Student: The target is a sensory transduction regulator from Oceanirhabdus, with this sequence: MLENTRKFHAYVVENNIPMNISESLKGYKVFKVPEIQEFNCGARANILVMITDDDLQVEIYLLNLLTVGEGKDKTAIYDYINRLNTQYPLSTFFENEGKINIRCTIPFNNNFDSKIIIDMINYLRQTVDEEYGRLRHLC

The starting design is a 90-residue minibinder: MSRGRRRGSPRYRRLFRLLLRFLRRLARRVRRFRRRRVSEEVERLLERVEDFIERVEDRMENHPEELTEDRVETFVDVASIYLNRLKQRQ

Co-folded model of the target and the binder:
Amino acid sequence: MLENTRKFHAYVVENNIPMNISESLKGYKVFKVPEIQEFNCGARANILVMITDDDLQVEIYLLNLLTVGEGKDKTAIYDYINRLNTQYPLSTFFENEGKINIRCTIPFNNNFDSKIIIDMINYLRQTVDEEYGRLRHLC
Amino acid sequence: MSRGRRRGSPRYRRLFRLLLRFLRRLARRVRRFRRRRVSEEVERLLERVEDFIERVEDRMENHPEELTEDRVETFVDVASIYLNRLKQRQ
């Protein structure tokens, strides 16, 4: 179903939020901020919002926050990520292909709310601002 | 490159090579899952990944003018997300 995609698209247009539909795929749309976002802590990330009709879910990704350096202790990184994920229960930090990322998933049913998506993007940004320095040290 | 996008740039070439590599890895993982019985949840994931691969390959073959740097970057990002999700399901 594309109704939630239409609601989110209208919301970002009406509120001058710089997100565009970047791709239309089977059962979902990918919204992307066209420019790499710089955080207060100095981190930079690509921001994606994926809205799925099949599962009534929204997935928010802030990608490529840090690169894990060659020879770094991945056990220490994973242990720290595990602690972060228990400390920040609304988000998931994860390593993928040598990059550190953060995400969240919002299940919707009859009560889709575009503002919650923006609020969660801001929550993820704040979480990164709080933890980036320590993560950067380990990477 | 009337729209300000350059296909010959070093960044574009790097992203495009990465996309090709990720697509090959996605295809291999999908084939592995298709050899066995999978849950409905994994089945839905596989269908989305297969659709993604098909759409990207169709664009490369039939609509290469649509493969701007931004779009290739988006495809790389989506491919990496799918690779992670498939890895977590093995």
């Amino acid at each position: 179903m594309l109704e939630n995609t239409r609601k989110f698209h209208a919301y970002v247009v009406e509120n001058n939020i710089p997100m565009n539909i970047s791709e239309s795929l089977k059962g979902y749309k990918v919204f992307k901020v066209p420019e790499i976002q710089e955080f207060n802590c100095g981190a930079r990330a690509n921001i994606l919002v994926m809205i799925t009709d099949d599962d009534l879910q929204v997935e928010i990704y802030l990608l490529n926050l840090l690169t894990v350096g060659e020879g770094k202790d991945k056990t220490a990184i994973y242990d720290y990520i595990n602690r972060l994920n228990t400390q920040y229960p609304l988000s998931t930090f994860f390593e993928n292909e040598g990059k550190i990322n953060i995400r969240c998933t919002i299940p919707f049913n009859n009560n889709f709310d575009s503002k919650i998506i923006i609020d969660m993007i801001n929550y993820l940004r704040q979480t990164v601002d709080e933890e980036y320095g320590r993560l950067r040290h380990l990477c | 490159m009337s729209r300000g996008r350059r296909r010959g740039s070093p960044r574009y070439r790097r992203l495009f090579r990465l996309l090709l590599r990720f697509l090959r890895r996605l295809a291999r993982r999908v084939r592995r899952f298709r050899r066995r019985r999978v849950s409905e949840e994994v089945e839905r994931l596989l269908e989305r990944v297969e659709d993604f691969i098909e759409r990207v390959e169709d664009r490369m073959e039939n609509h290469p003018e649509e493969l701007t740097e931004d779009r290739v970057e988006t495809f790389v990002d989506v491919a990496s997300i799918y690779l992670n999700r498939l890895k977590q399901r093995q």

How does it sit?

Tutor: It lies against the target's strands and adjoining loops. Binder helix 3 crosses target Leu48, Tyr61, Leu63 and Phe94, with salt bridges to Glu23, Lys32 and Glu59. Helix 2 runs beside target Ser24 to Tyr28 and reaches Asp54 and Asp55, while helix 1 meets Glu97. All structures here, and every gain, loss or tie, are computed rather than measured.

Student: What do Arg71Ser, Ser80Asp and Lys87Arg do in binder helix 3? Arg71 pairs with target Glu23, Ser80 makes a backbone hydrogen bond to Asn96, and Lys87 has no stable partner.

Tutor: The variant ranks worse than the start. Asp80 adds a hydrogen bond to target Asn96 and Arg87 bonds to the Glu95 backbone, but Ser71 only grazes Glu23. The lost salt bridge may outweigh those additions.

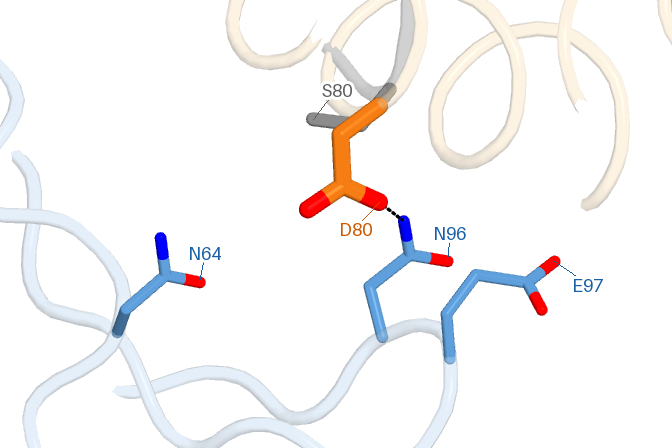
Ser80Asp near target Asn64, Asn96 and Glu97, with the old side chain gray, the new one orange and target residues blue. In every panel, a dashed line is a polar contact in that particular model; only those that persist from model to model count as bonds in the text.

Student: And Arg48Asn in helix 2? The arginine rests against target Tyr28 and forms salt bridges with Asp54 and Asp55.

Tutor: It ranks better and becomes the current lead. Asn48 merely brushes target Lys26, Gly27 and Tyr28, so contacts don't explain the gain. Perhaps removing a positive charge near Lys26 helps.

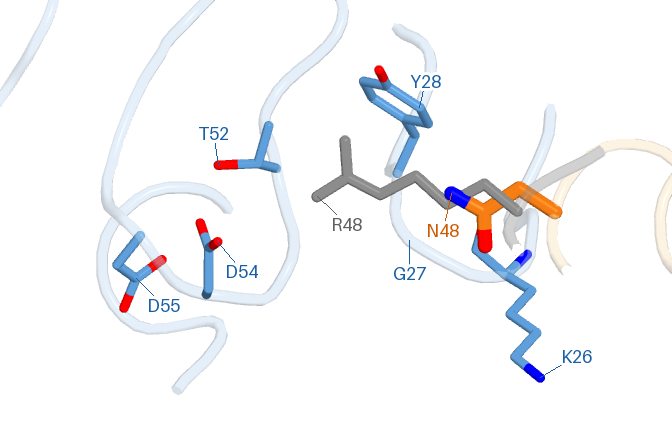
Arg48Asn beside target Lys26, Gly27, Tyr28, Asp54 and Asp55.

Student: Binder Ile81, in helix 3, sits against target Tyr61. What about Ile81Trp?

Tutor: It ranks far worse than the current lead, with no reliable placement on the target. The bulky indole probably cannot fit where isoleucine does.

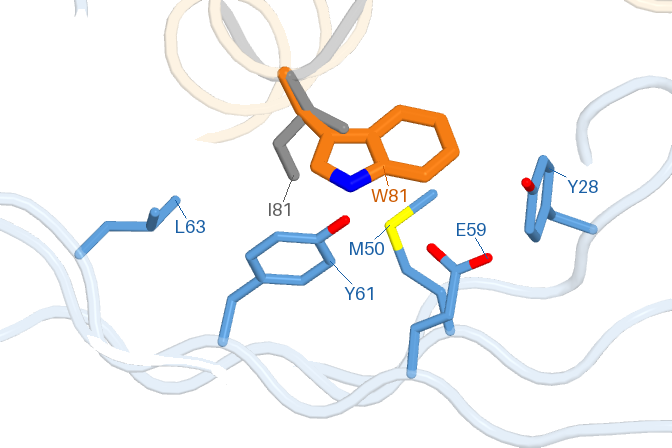
Ile81Trp laid onto the earlier pose, near target Met50, Tyr61 and Leu63.

Student: How about Asp51Ser, Tyr82Arg and Leu83Glu? Binder Asp51 lies against target Lys26 and bonds to its backbone, Tyr82 skims Lys26 and Tyr28, and Leu83 skims Glu97.

Tutor: They underperform badly in silico. Arg82 gains a salt bridge to target Glu59, but Ser51 and Glu83 have no lasting partners. Helix 1 loses its hold on target Glu97, possibly because Glu83 brings a like charge nearby.

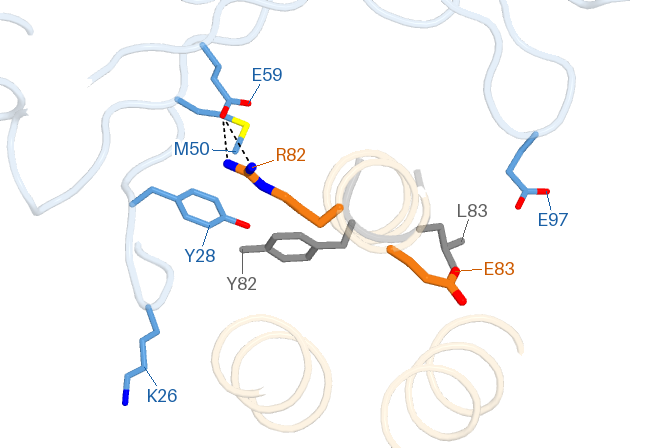
Tyr82Arg and Leu83Glu with target Lys26, Tyr28, Glu59 and Glu97.

Student: Take Phe22Tyr, Asp77Phe and Arg85Lys. Phe22, in helix 1, touches target Glu97. In helix 3, Asp77 hydrogen-bonds to target Asn46 and lies against Leu48 and Leu63, while Arg85 bonds to Tyr28 and Tyr61 and pairs with Glu59.

Tutor: This variant outperforms the current lead in silico, and all three edits carry forward. Tyr22 still touches target Glu97. Phe77 covers target Lys32, Asn46, Leu48 and Leu63. Lys85 keeps Tyr28 and Glu59 as partners, though it sits near the target's positive Arg103. Replacing a charge with a nonpolar ring beside leucines plausibly helps, but no edit is isolated.

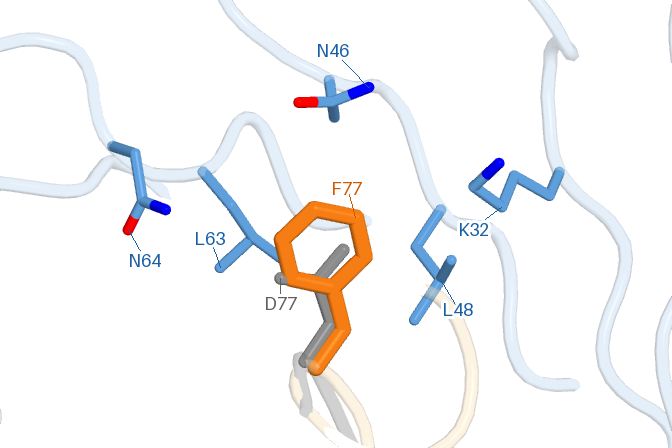
Asp77Phe among target Lys32, Asn46, Leu48 and Leu63.

Student: What of Ser80Gln, Ile81Trp and Asn84Gln in helix 3? Ser80 has its backbone bond to target Asn96, Ile81 now meets Met50 and Tyr61, and Asn84 lies against Phe94 and Asn96.

Tutor: The variant ranks much worse, and its position on the target is uncertain. Ile81Trp does comparable damage alone, so this says little about the glutamines.

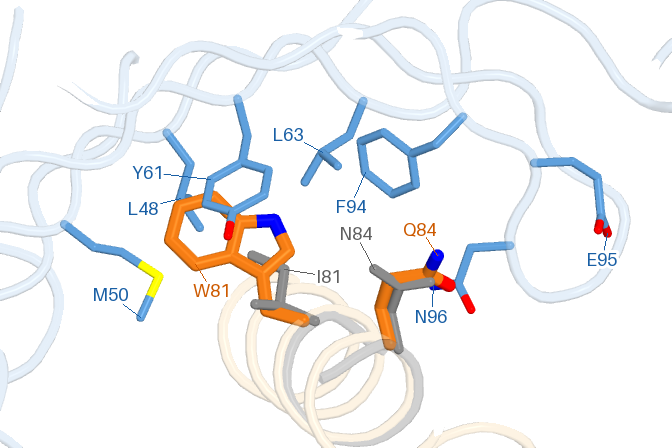
Ile81Trp and Asn84Gln laid onto the earlier pose, near target Met50, Tyr61, Phe94 and Asn96.

Student: Binder Phe77 covers target Lys32, Asn46, Leu48 and Leu63. What does Phe77Met do?

Tutor: The ranking is about the same, so Phe77 stays. Methionine reaches the same target residues, suggesting that a flexible nonpolar chain can substitute for the ring.

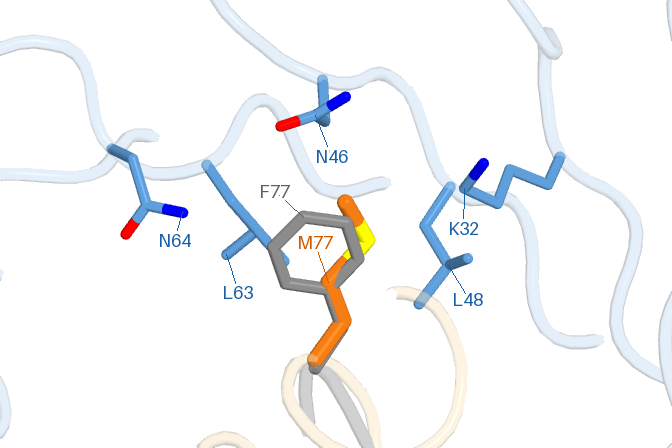
Phe77Met with target Lys32, Asn46, Leu48 and Leu63.

Student: And Tyr22Ala, Phe75Glu and Ile81Leu? Binder Tyr22 touches target Glu97, Phe75 in helix 3 touches Glu23, and Ile81 meets Met50 and Tyr61.

Tutor: Together they rank far worse, and no dependable complex emerges. Alanine removes a ring, Glu75 could repel target Glu23, and leucine branches differently from isoleucine. Any of these might be responsible.

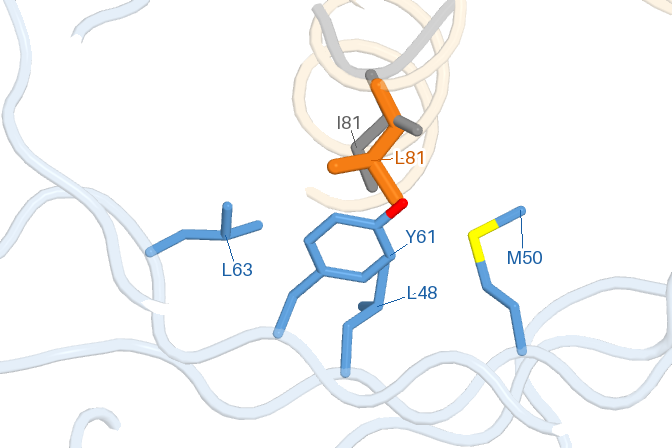
Ile81Leu laid onto the earlier pose, near target Leu48, Met50, Tyr61 and Leu63.

Student: What if Phe77Leu replaces the binder's ring over target Lys32, Asn46, Leu48 and Leu63?

Tutor: It ranks level with the current lead, which is kept. Leu77 preserves those contacts, and binder Ile81 now also reaches target Leu63. Nonpolar coverage seems to matter more here than aromaticity.

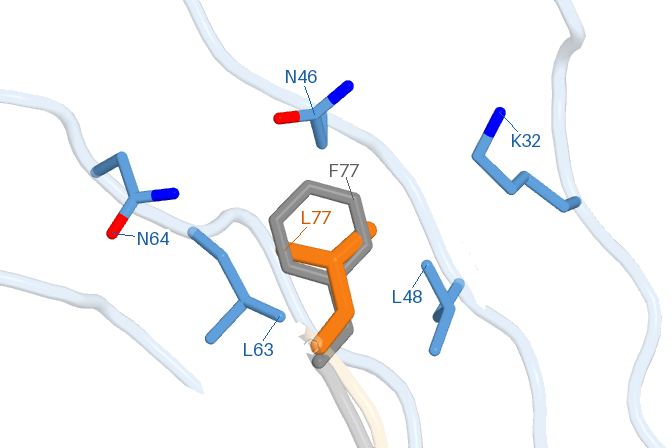
Phe77Leu with target Lys32, Asn46, Leu48 and Leu63.

Student: Suppose Phe77Leu comes with Asn48Tyr and Phe75Trp. Binder Phe77 covers that same patch, Asn48 brushes target Lys26 to Tyr28, and Phe75 touches Glu23.

Tutor: There is no real change in rank, and none is adopted. Leu77 keeps the patch, Tyr48 settles against target Lys26, Gly27 and Tyr28, and Trp75 adds a hydrogen bond to Glu23. Binder Glu47 and Phe52 lose their links to target Lys26 and Leu25, so gains and losses may cancel.

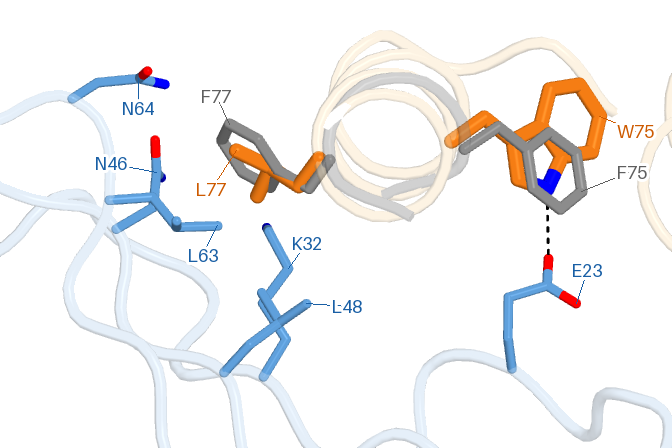
Phe77Leu and Phe75Trp with target Glu23, Lys32, Leu48 and Leu63.

Student: How do Asn48Asp, Ser80Ala and Leu83Ile fare? Binder Asn48 brushes target Lys26 to Tyr28, Ser80 bonds through its backbone to Asn96, and Leu83 skims Glu97.

Tutor: They underperform by a wide margin in silico. Asp48 only grazes target Lys26 and Gly27, Ala80 keeps the backbone bond, and Ile83 leans on Glu97. Binder Arg25 loses its salt bridge to target Glu97, but these modest shifts don't clearly explain so large a drop.

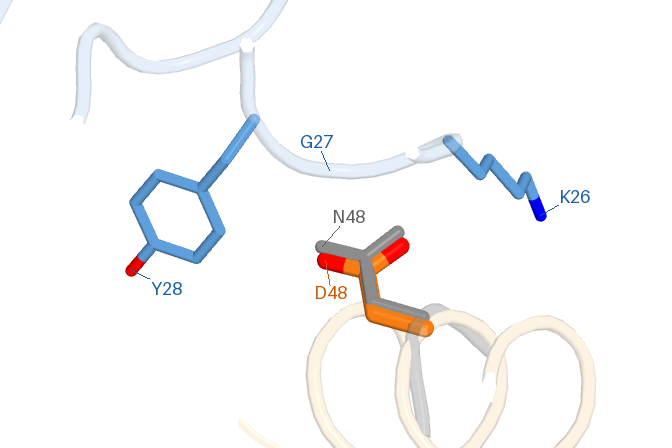
Asn48Asp beside target Lys26, Gly27 and Tyr28.

Student: Binder Asn84 lies against target Phe94 and Asn96. What about Asn84Val alone?

Tutor: That ranks far worse. Valine touches the same residues, although binder Arg25 loses target Glu97 and binder Glu73 no longer lies against target Lys32. The local contacts leave the cause unclear; valine's branching or lack of polarity may suit this spot poorly.

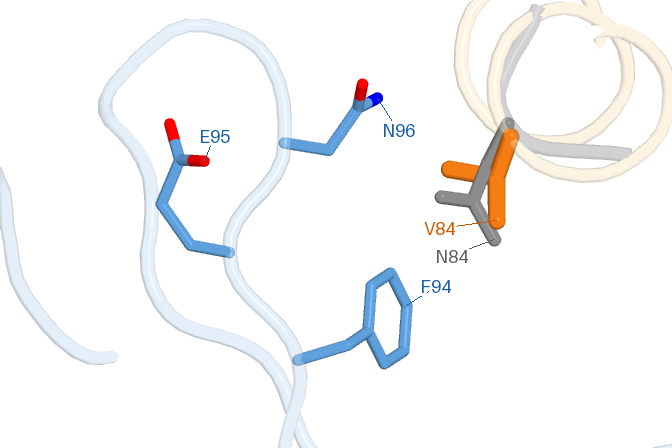
Asn84Val with target Phe94, Glu95 and Asn96.

Student: Consider Asp51Glu, Ile81Arg and Lys85Gly. Binder Asp51 touches target Lys26, Ile81 meets Met50 and Tyr61, and Lys85 bonds to Tyr28 and pairs with Glu59.

Tutor: The variant underperforms severely in silico and cannot be placed with confidence. Arginine would put a charge on a largely nonpolar surface, while glycine removes a salt bridge and may loosen the helix.

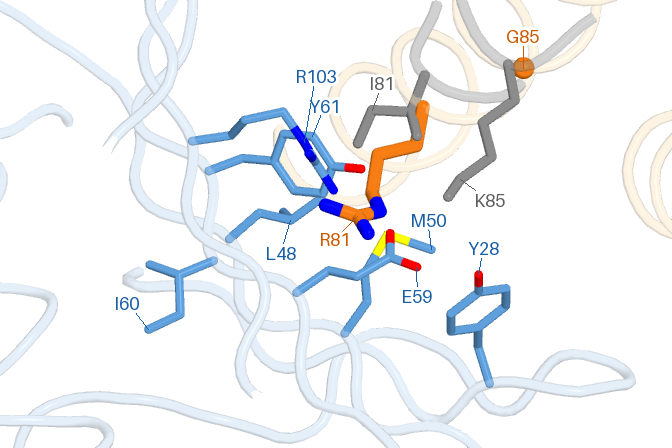
Ile81Arg and Lys85Gly laid onto the earlier pose, near target Tyr28, Met50, Glu59 and Tyr61.

Student: And Phe77Ile, Ser80Asp and Ile81Leu? Binder Phe77 covers target Lys32, Asn46, Leu48 and Leu63, Ser80 has its backbone bond to Asn96, and Ile81 meets Met50 and Tyr61.

Tutor: These rank much worse. Ile77 misses target Leu63, Leu81 misses Met50, and Asp80 bonds to Asn96 but without the backbone link. Thinner nonpolar packing is a plausible cause, though Asp80 could contribute.

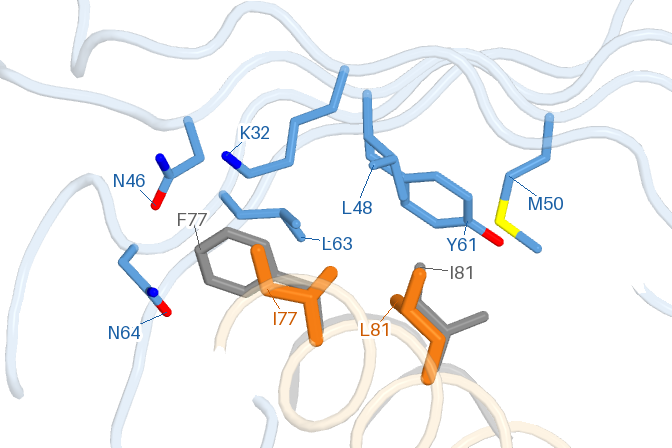
Phe77Ile and Ile81Leu with target Leu48, Met50, Tyr61 and Leu63.

Student: Binder Glu47, in helix 2, forms a salt bridge with target Lys26. What does Glu47Ser do?

Tutor: It ranks about even, and Glu47 remains. Serine hydrogen-bonds to the same lysine, so a neutral polar partner appears sufficient.

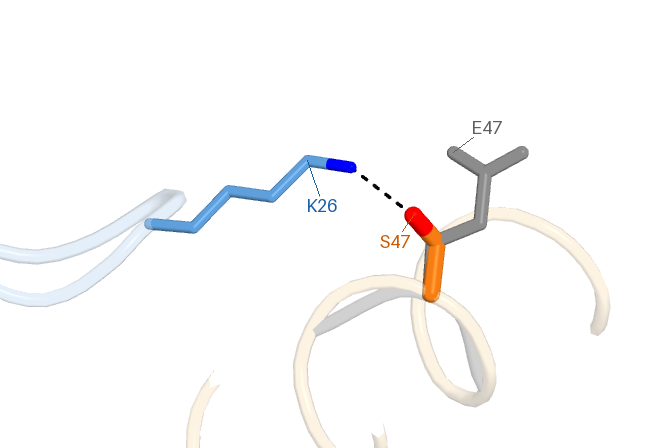
Glu47Ser beside target Lys26.

Student: What about Glu47Ile, Ser80Ile and Ile81Phe? Binder Glu47 pairs with target Lys26, Ser80 bonds through its backbone to Asn96, and Ile81 meets Met50 and Tyr61.

Tutor: The ranking is far worse, with no trustworthy arrangement of the chains. Larger side chains at binder positions 80 and 81 may crowd the target's strands, and Ile47 cannot offer target Lys26 a polar side chain.

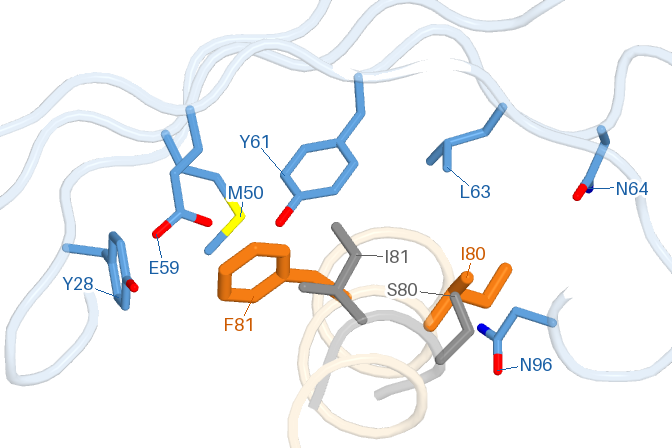
Ile81Phe and Ser80Ile laid onto the earlier pose, near target Met50, Tyr61, Leu63 and Asn96.

Student: And Asp51Asn, Phe52Gln and Leu83Tyr? In helix 2, Asp51 touches target Lys26 and Phe52 touches Leu25; in helix 3, Leu83 skims Glu97.

Tutor: This variant underperforms heavily in silico, and its docking is unresolved. Losing nonpolar cover on target Leu25 or negative charge beside Lys26 could hurt, as could the bulkier Tyr83.

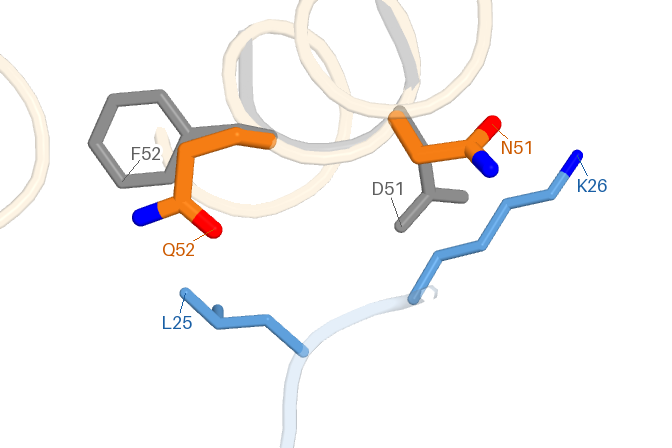
Phe52Gln and Asp51Asn laid onto the earlier pose, beside target Leu25 and Lys26.

Student: Which design is best overall?

Tutor: The one carrying Phe22Tyr, Arg48Asn, Asp77Phe and Arg85Lys. It ranks far better than the start and has a confidently predicted interface. Its sequence is: MSRGRRRGSPRYRRLFRLLLRYLRRLARRVRRFRRRRVSEEVERLLENVEDFIERVEDRMENHPEELTEDRVETFVFVASIYLNKLKQRQ

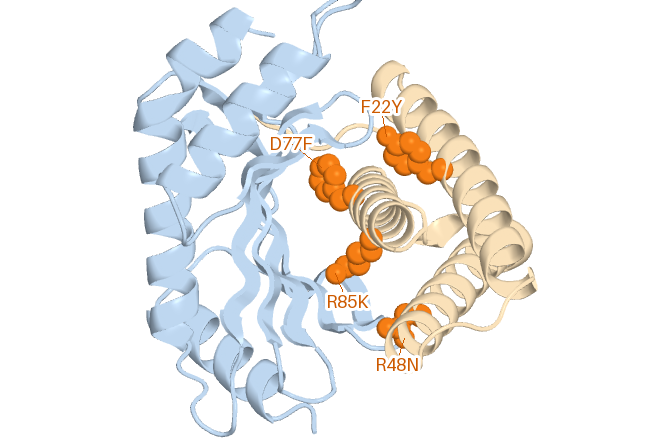
The final complex, with the target pale blue, the binder pale orange and side chains that differ from the start as orange spheres.

Student: So what does this target want from a binder?

Tutor: The predictions favor a nonpolar center on helix 3. At binder position 77, phenylalanine, methionine and leucine serve about equally over target Leu48 and Leu63. They favor keeping Ile81 against target Met50 and Tyr61: every variant replacing it ranks far worse, although only tryptophan is tried alone. Asn84 is preferred to valine beside target Phe94 and Asn96.

Around that center, the best design pairs binder Arg25 with target Glu97, Arg59 and Arg71 with Glu23, Asp70 and Glu73 with Lys32, and Lys85 with Glu59. Binder position 47 accepts glutamate or serine beside target Lys26, and position 48 does better with asparagine than arginine. On weaker evidence from combined edits, the predictions favor retaining binder Asp51, Ser80, Leu83 and the aromatic rings at 22, 52 and 75. They argue against bulk at 81, probably against charge at 77 or 81, and against assuming that an extra salt bridge or hydrogen bond makes a better design.